Tuning a helical minibinder for a MarR-type protein

The target is an HTH marR-type domain-containing protein from Actinomycetes: MKPDEVDALVPRWQEAGLSSSLIATLELGKRISRLHLLFEQAIKAELAELGLTYAEFDVLAALARAPAGRMRPSELAKSLFLTSGGISNVLQRLGSAGYVDREADEGDARSRWVQLTAEGRCMADAALESTAVAYQDVSAGTPEESIRQAADALREVLSHMGRRRYR

The starting design is a 74-residue minibinder: LEEIIKDIEEFIEELKDGKKRIKEMREEMIKAGVLKPGGSNKVDDKYVAAVKKRLARRGERLIEKIEEYIEKLQ

Co-folded model of the target and the binder:
């Protein structure tokens, strides 16, 4: 197996006296960061061809998955880990592009439902397909078993962290 | 050589798939009332461009592999 860029860091951490337990966590964190960058770059490239930012795609995808095809802005912000100002900006751009609508809510403008327009549904479908291609491109050339093992290992690690994540 | 032939065959299938996906996306848009038969709109144009750019990129990588193989014959 060919050494990766993180392997070059391990001797420095050992020389600095870091415990083997801490070094293992650093290896994990650095490799996760590198993989994230590779996926993010590929996804952004596909989305750029559709004229979408990553955040805009996240909203379209969330609305496409919603059981009733709609969500409140607060639900979107929570689901996507965005501030209320962040979600408001994204929704404004998607509305201007014709991809989302807000249903009238006679009692409370802050409670307005957000839903895909017909054009927005089509764009969401195109974007979901394009991002799937990005995942395939990043993993191309890697043995499927290696991908499976990494996914399973990360699932195991995350199962121990789920209750205490940033909350 | 065998690996190159496999890569060429895969690229041919990707071309066929790209054509099929463009047709299917247009059919979906027409059924949704977003696109008129024989027309175009912004979503359609962007999707077609995205598929074409992806296929072009994969074709360039295939050409690079072929060039590397030819160099090894030297």
């Amino acid at each position: 197996m060919k050494p990766d860029e993180v392997d070059a860091l391990v001797p420095r951490w050992q020389e600095a006296g870091l415990s083997s337990s801490l070094i293992a966590t650093l290896e994990l964190g650095k490799r996760i960061s590198r993989l994230h960058l590779l996926f993010e770059q590929a996804i952004k490239a596909e989305l750029a061809e559709l004229g979408l930012t990553y955040a805009e795609f996240d909203v379209l995808a969330a609305l496409a998955r919603a059981p009733a095809g709609r969500m409140r802005p607060s639900e979107l912000a929570k689901s996507l880990f965005l501030t209320s100002g962040g979600i408001s900006n994204v929704l404004q751009r998607l509305g201007s592009a014709g991809y989302v609508d807000r249903e009238a809510d006679e009692g409370d403008a802050r409670s307005r439902w957000v839903q895909l327009t017909a054009e927005g549904r089509c764009m969401a479908d195109a974007a979901l397909e394009s991002t799937a291609v990005a995942y395939q491109d990043v993993s191309a050339g890697t043995p499927e078993e290696s991908i499976r093992q990494a996914a399973d290992a990360l699932r195991e690690v995350l199962s121990h962290m789920g209750r205490r994540r940033y909350r | 050589l065998e690996e190159i032939i496999k890569d060429i065959e895969e690229f041919i299938e990707e071309l066929k798939d790209g054509k099929k996906r463009i047709k299917e996306m247009r059919e979906e848009m027409i059924k949704a009332g977003v696109l008129k038969p024989g027309g175009s709109n912004k979503v359609d144009d962007k999707y077609v461009a995205a598929v074409k750019k992806r296929l072009a990129r994969r074709g360039e990588r295939l050409i690079e592999k072929i060039e590397e193989y030819i160099e090894k014959l030297q």

The site is mostly helical. The target's Cys122, Met123, Ala126 and Val133 form a nonpolar strip, bordered by acids such as Glu119, Asp125, Glu129 and Asp137, while another helix adds Glu46, Glu49 and Leu50. The binder meets this surface with two helices and the loop between them.

Every structure and outcome here is computed, so effects on binding are presumably fair estimates, but none has been measured. Each step mutates the current lead, the best design so far.

Step 1 makes Asp44Phe and Arg58Leu in the binder's second helix. The pair scores above the start and becomes the current lead. Neither new side chain holds a steady contact, and position 58 gives up its salt bridge to the target's Asp137. The binder's Arg54 now rests against that acid, and other packing rearranges, but the contacts don't clearly explain the gain.

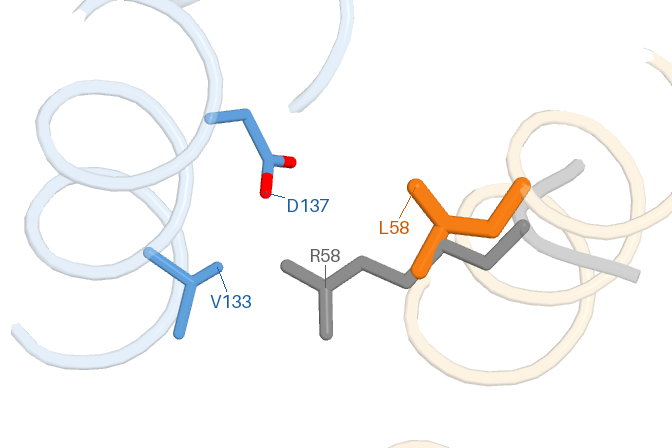
Arg58Leu near the target's Val133 and Asp137, with the old side chain gray, the new one orange and target residues blue. Dashes in these pictures mark polar contacts in a single prediction; the description keeps to bonds found in a majority of the models.

Step 2, Glu28Thr with Lys46Ala, scores about level with the current lead, which stays. Threonine removes a first-helix acid from beside the target's Asp125 but also loses the packing there, so the effects may cancel. Alanine still touches the target's Leu50, as lysine did.

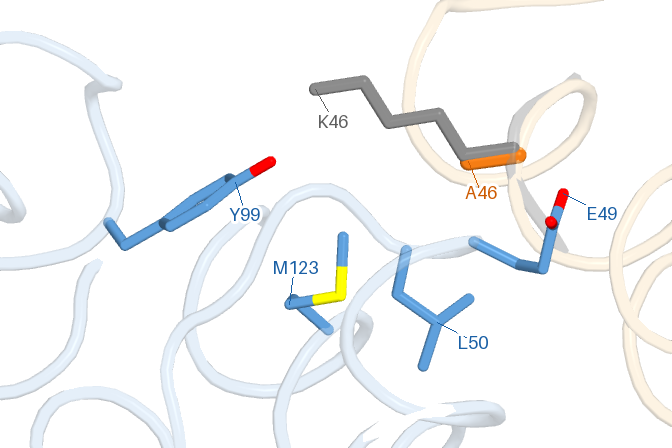
Lys46Ala with the target's Glu49, Leu50, Tyr99 and Met123.

Step 3 combines Glu28Val, Tyr47Phe and Arg54Leu, and scores above the current lead, so all three carry forward. Valine removes the like charge near the target's Asp125. Position 47 loses its hydrogen bond to the target's Glu129, but in a shifted pose its ring covers Cys122 and Asp125 as well as Ala126. Position 54 trades a salt bridge with the target's Asp137 for packing across Ala132 and Val133. A closer fit to the nonpolar strip is plausible, though no single mutation can take the credit.

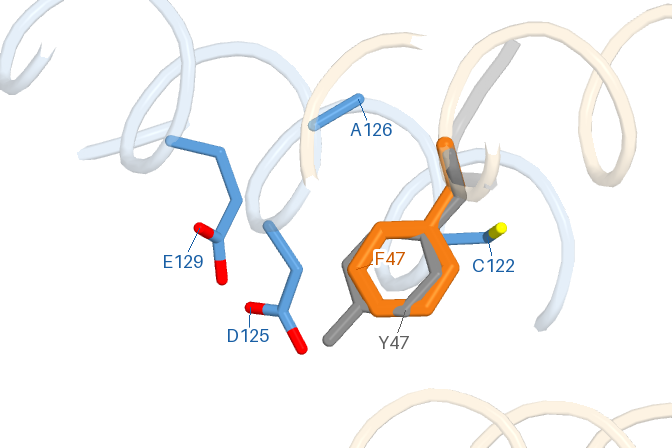
Tyr47Phe by the target's Cys122, Asp125, Ala126 and Glu129, with the old binder laid onto the new pose.

Step 4 puts Met25Arg and Met29Val in the first helix and scores far below the current lead. The two methionines lie over the target's Cys122, with position 25 also reaching Asp125 and position 29 reaching Glu119. The variant cannot be placed reliably. A charge and a short, branched side chain may be poor substitutes for that flexible, nonpolar cover.

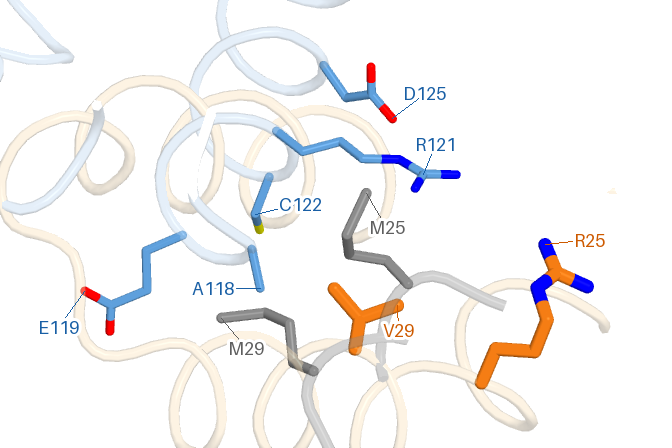
Met25Arg and Met29Val overlaid on the earlier pose, near the target's Glu119, Arg121, Cys122 and Asp125.

With Met25Glu and Leu54Trp, step 5 also lands far below the current lead. No dependable pose emerges, so the reasons are guesses: glutamate would bring a negative charge to the target's Asp125, and tryptophan may be too large for leucine's place on the target's Ala132 and Val133.

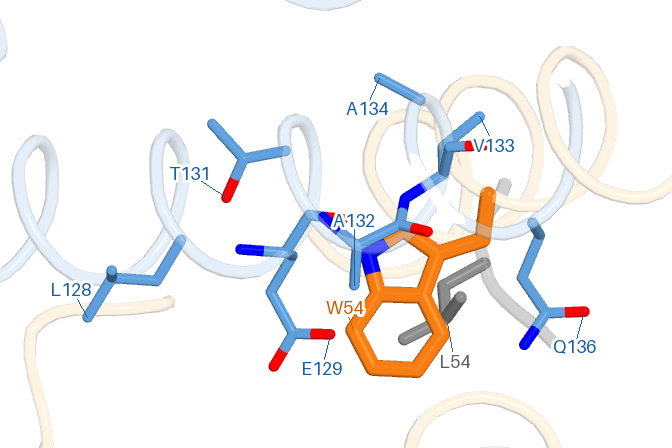
Leu54Trp overlaid on the earlier pose, near the target's Glu129, Ala132, Val133 and Gln136.

Step 6 tries Met29Arg and Lys53Arg. It scores far below the current lead, and its placement is uncertain. The binder's Lys53 bridges the target's Glu46 and Glu49, and arginine keeps that charge in a different shape. Losing methionine's packing on the target's Glu119 and Cys122 is the bigger chemical change, but either mutation could be responsible.

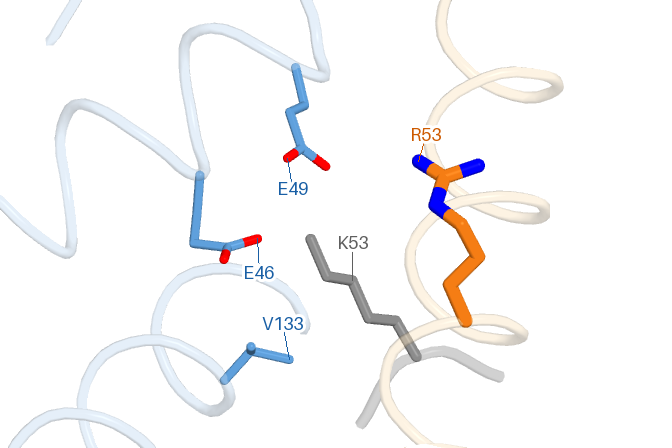
Lys53Arg overlaid on the earlier pose, with the target's Glu46, Glu49 and Val133.

Leu54Phe, Arg57Ala and Arg61Tyr make up step 7, which scores far below the current lead and has no trustworthy pose. Alanine cannot keep position 57's salt bridge to the target's Asp137, while position 61 was only grazing Gln136 and Ala140. Removing two positive charges and adding two rings probably suits this acidic end of the site poorly.

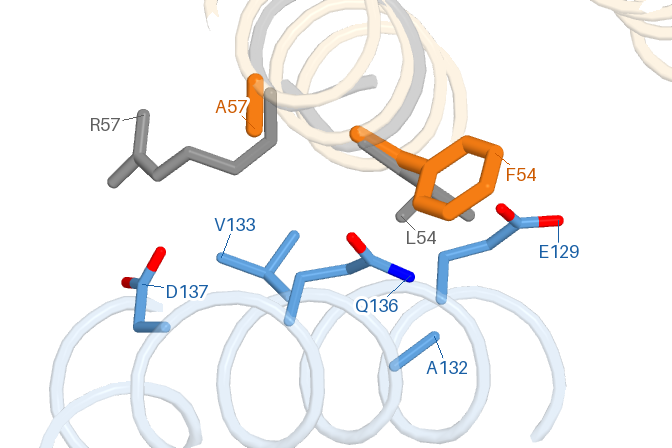
Leu54Phe and Arg57Ala overlaid on the earlier pose, near the target's Ala132, Val133 and Asp137.

Step 8 brings Met25His, Ala50Leu and Lys53Leu, and falls far below the current lead. Where this variant sits is unclear. The binder's Ala50 fits against the target's Ala126 and Glu129, where leucine may lack room, and leucine at 53 cannot pair with the target's Glu46 and Glu49. Histidine also replaces the methionine covering the target's Cys122.

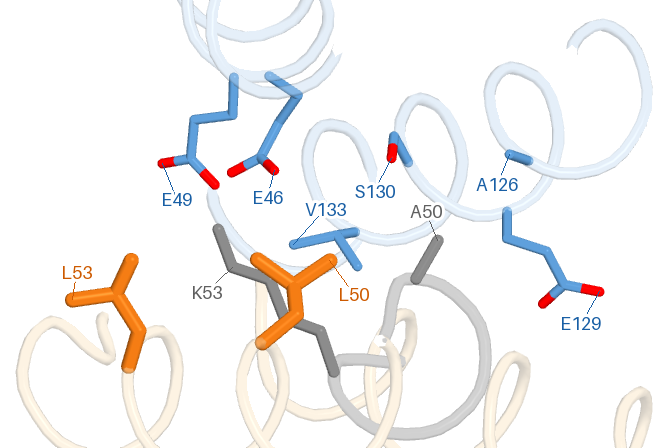
Lys53Leu and Ala50Leu overlaid on the earlier pose, with the target's Glu46, Glu49, Ala126 and Glu129.

In step 9, Gly39Val and Leu58Arg score far below the current lead. The loop glycine has no steady contact, and valine only brushes the target's Glu119. Arginine skims the target's Gln136, where leucine was packed. These small changes hardly explain the drop, though the loop may need glycine's backbone freedom.

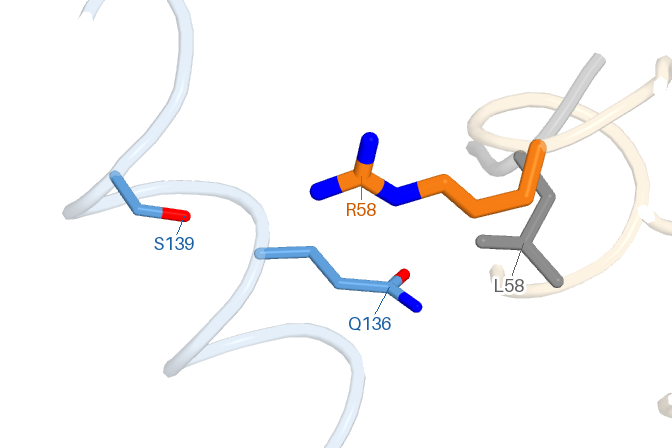
Leu58Arg beside the target's Gln136 and Ser139.

Step 10 pairs Lys46Leu with Leu54Arg, scores above the current lead and replaces it. Position 46 exchanges a hydrogen bond to the backbone of the target's Leu50, and contact with Met123, for nonpolar packing against Leu50. The restored Arg54 keeps leucine's contacts with the target's Ala132 and Val133 and adds a salt bridge to Glu129. Before the pose shifted, its partner was Asp137, so the same residue can serve a different role as its surroundings change.

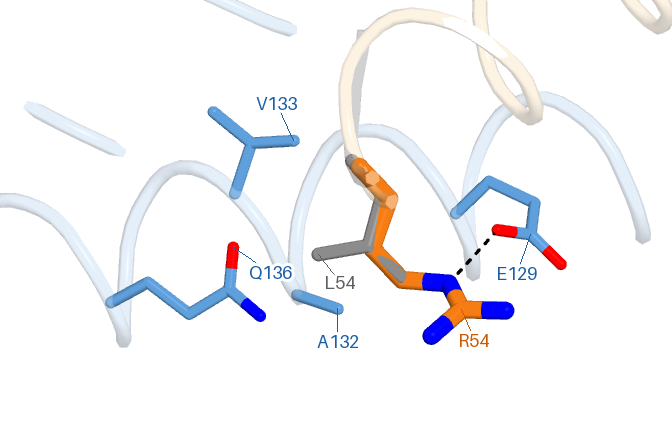
Leu54Arg with the target's Glu129, Ala132, Val133 and Gln136.

Step 11, Arg57Ser with Lys65Leu, scores far below the current lead. The old side chains form salt bridges to the target's Asp137 and Glu144, respectively, and neither replacement keeps a steady contact. The pose shifts, and the binder's Met29 and Val34 leave the target's Glu119. The lost charge pairs may help hold the whole binder in register.

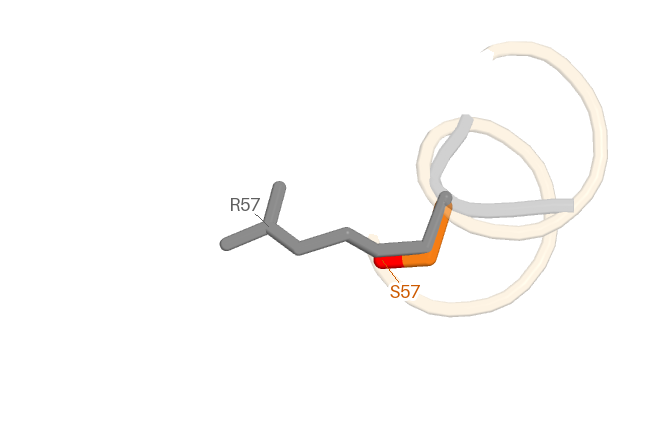
Arg57Ser, with the old binder laid onto the new pose and no target residue close enough to draw.

Step 12 introduces Val43Tyr, Phe44Val and Ala50Ile, and comes in far below the current lead. Tyrosine adds contact with the target's Tyr99, isoleucine spreads from Ala126 to Leu50, Glu129 and Ser130, and position 44 stays marginal. However, the binder's Asn41 loses its hydrogen bond to the target's Glu119, Phe47 leaves the target's Cys122, and Arg61 loses its bridge to the target's Asp137. The added bulk seems to cost more elsewhere than it gains locally.

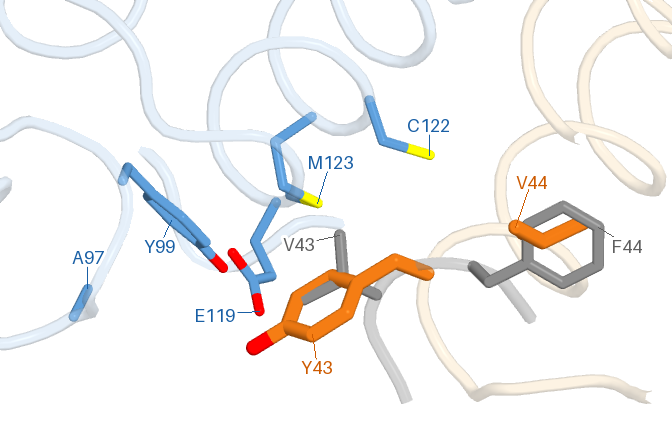
Val43Tyr and Phe44Val near the target's Tyr99, Glu119, Cys122 and Met123.

Phe44Met and Arg54Tyr, in step 13, score below the current lead. Either side chain at 44 only grazes the target's Cys122. Tyrosine keeps the packing on the target's Ala132 and Val133 and reaches Gln136, but gives up the salt bridge to Glu129, which looks like the likelier cost.

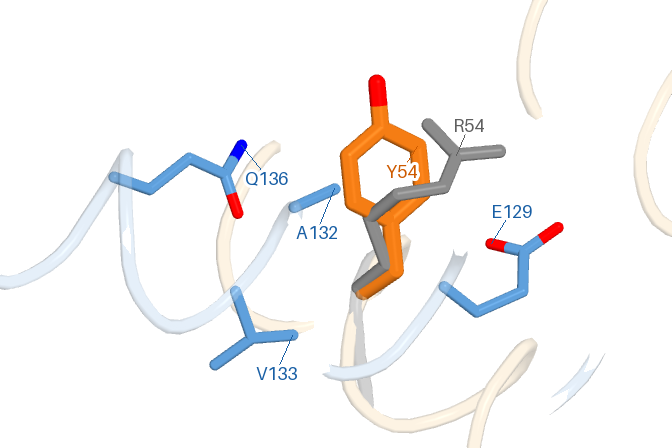
Arg54Tyr with the target's Glu129, Ala132, Val133 and Gln136.

Step 14 makes Phe47Tyr and Leu58Arg and scores about even with the current lead, so neither is kept. Both rings cover the target's Cys122, Asp125 and Ala126, suggesting that the hydroxyl matters little here. Arginine again just skims the target's Gln136. Its being tolerated points toward Gly39Val as the trouble in step 9, although the backgrounds differ.

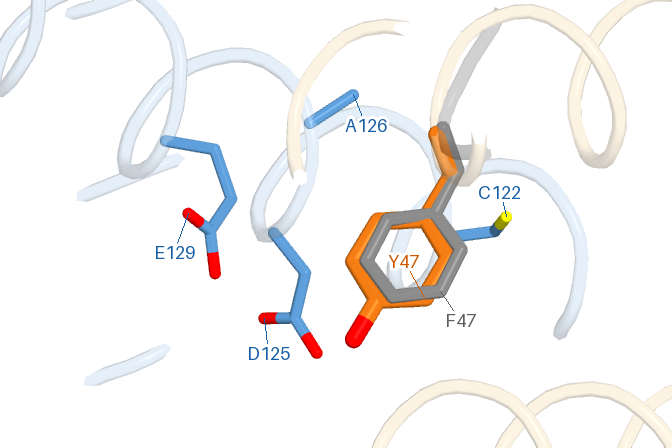
Phe47Tyr by the target's Cys122, Asp125, Ala126 and Glu129.

Step 15 combines Val51Lys, Lys53Ile and Arg54Gln, and scores far below the current lead. Positions 53 and 54 still touch the target's Val133 but lose their salt bridges to Glu46, Glu49 and Glu129. New bridges, from the binder's Lys51 and Arg21 to the target's Glu129 and Asp125 respectively, apparently cannot compensate. Where a charge sits seems to matter.

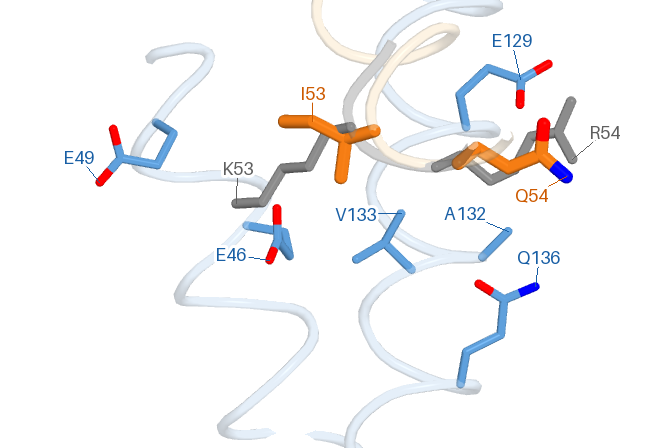
Arg54Gln and Lys53Ile near the target's Glu46, Glu49, Glu129 and Val133.

The best design comes from step 10 and scores far above the start, with a confidently predicted interface. It carries Glu28Val, Asp44Phe, Lys46Leu, Tyr47Phe and Arg58Leu, with position 54 back at arginine.

Its sequence is: LEEIIKDIEEFIEELKDGKKRIKEMREVMIKAGVLKPGGSNKVFDLFVAAVKKRLARLGERLIEKIEEYIEKLQ

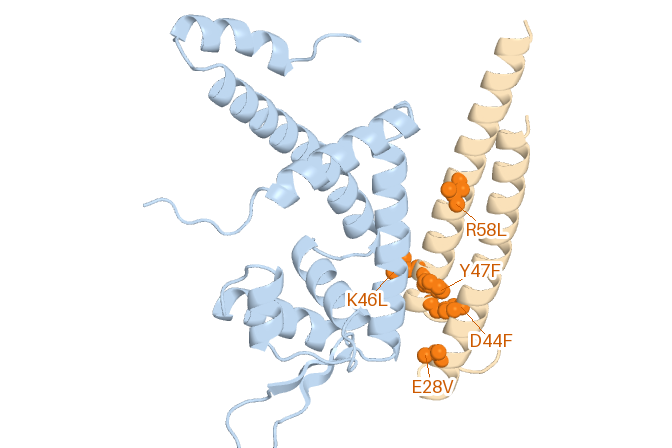
The final complex, with the target pale blue, the binder pale orange and side chains that differ from the start as orange spheres.

The predictions favor a binder that covers the target's nonpolar strip without crowding it. The binder's Met25, Met29, Val43 and an aromatic ring at 47 surround the target's Cys122. A small Ala50 sits against the target's Ala126, and Leu46 meets the target's Leu50. In the binder's loop, Asn41 hydrogen-bonds to the target's Glu119, and Gly39 looks worth keeping.

Around that core, they favor long, positive side chains facing the target's acids: Lys53 for Glu46 and Glu49, Arg21 and Arg54 for Glu129, Arg57 and Arg61 for Asp137, and Lys65 for Glu144. Because the mutations came in groups, each preference is an inference. Still, the predictions argue against charged or polar replacements for the two methionines, extra bulk at 43 and 50, aromatic rings at 54, and stripping the positive charges from 53, 57 and 65.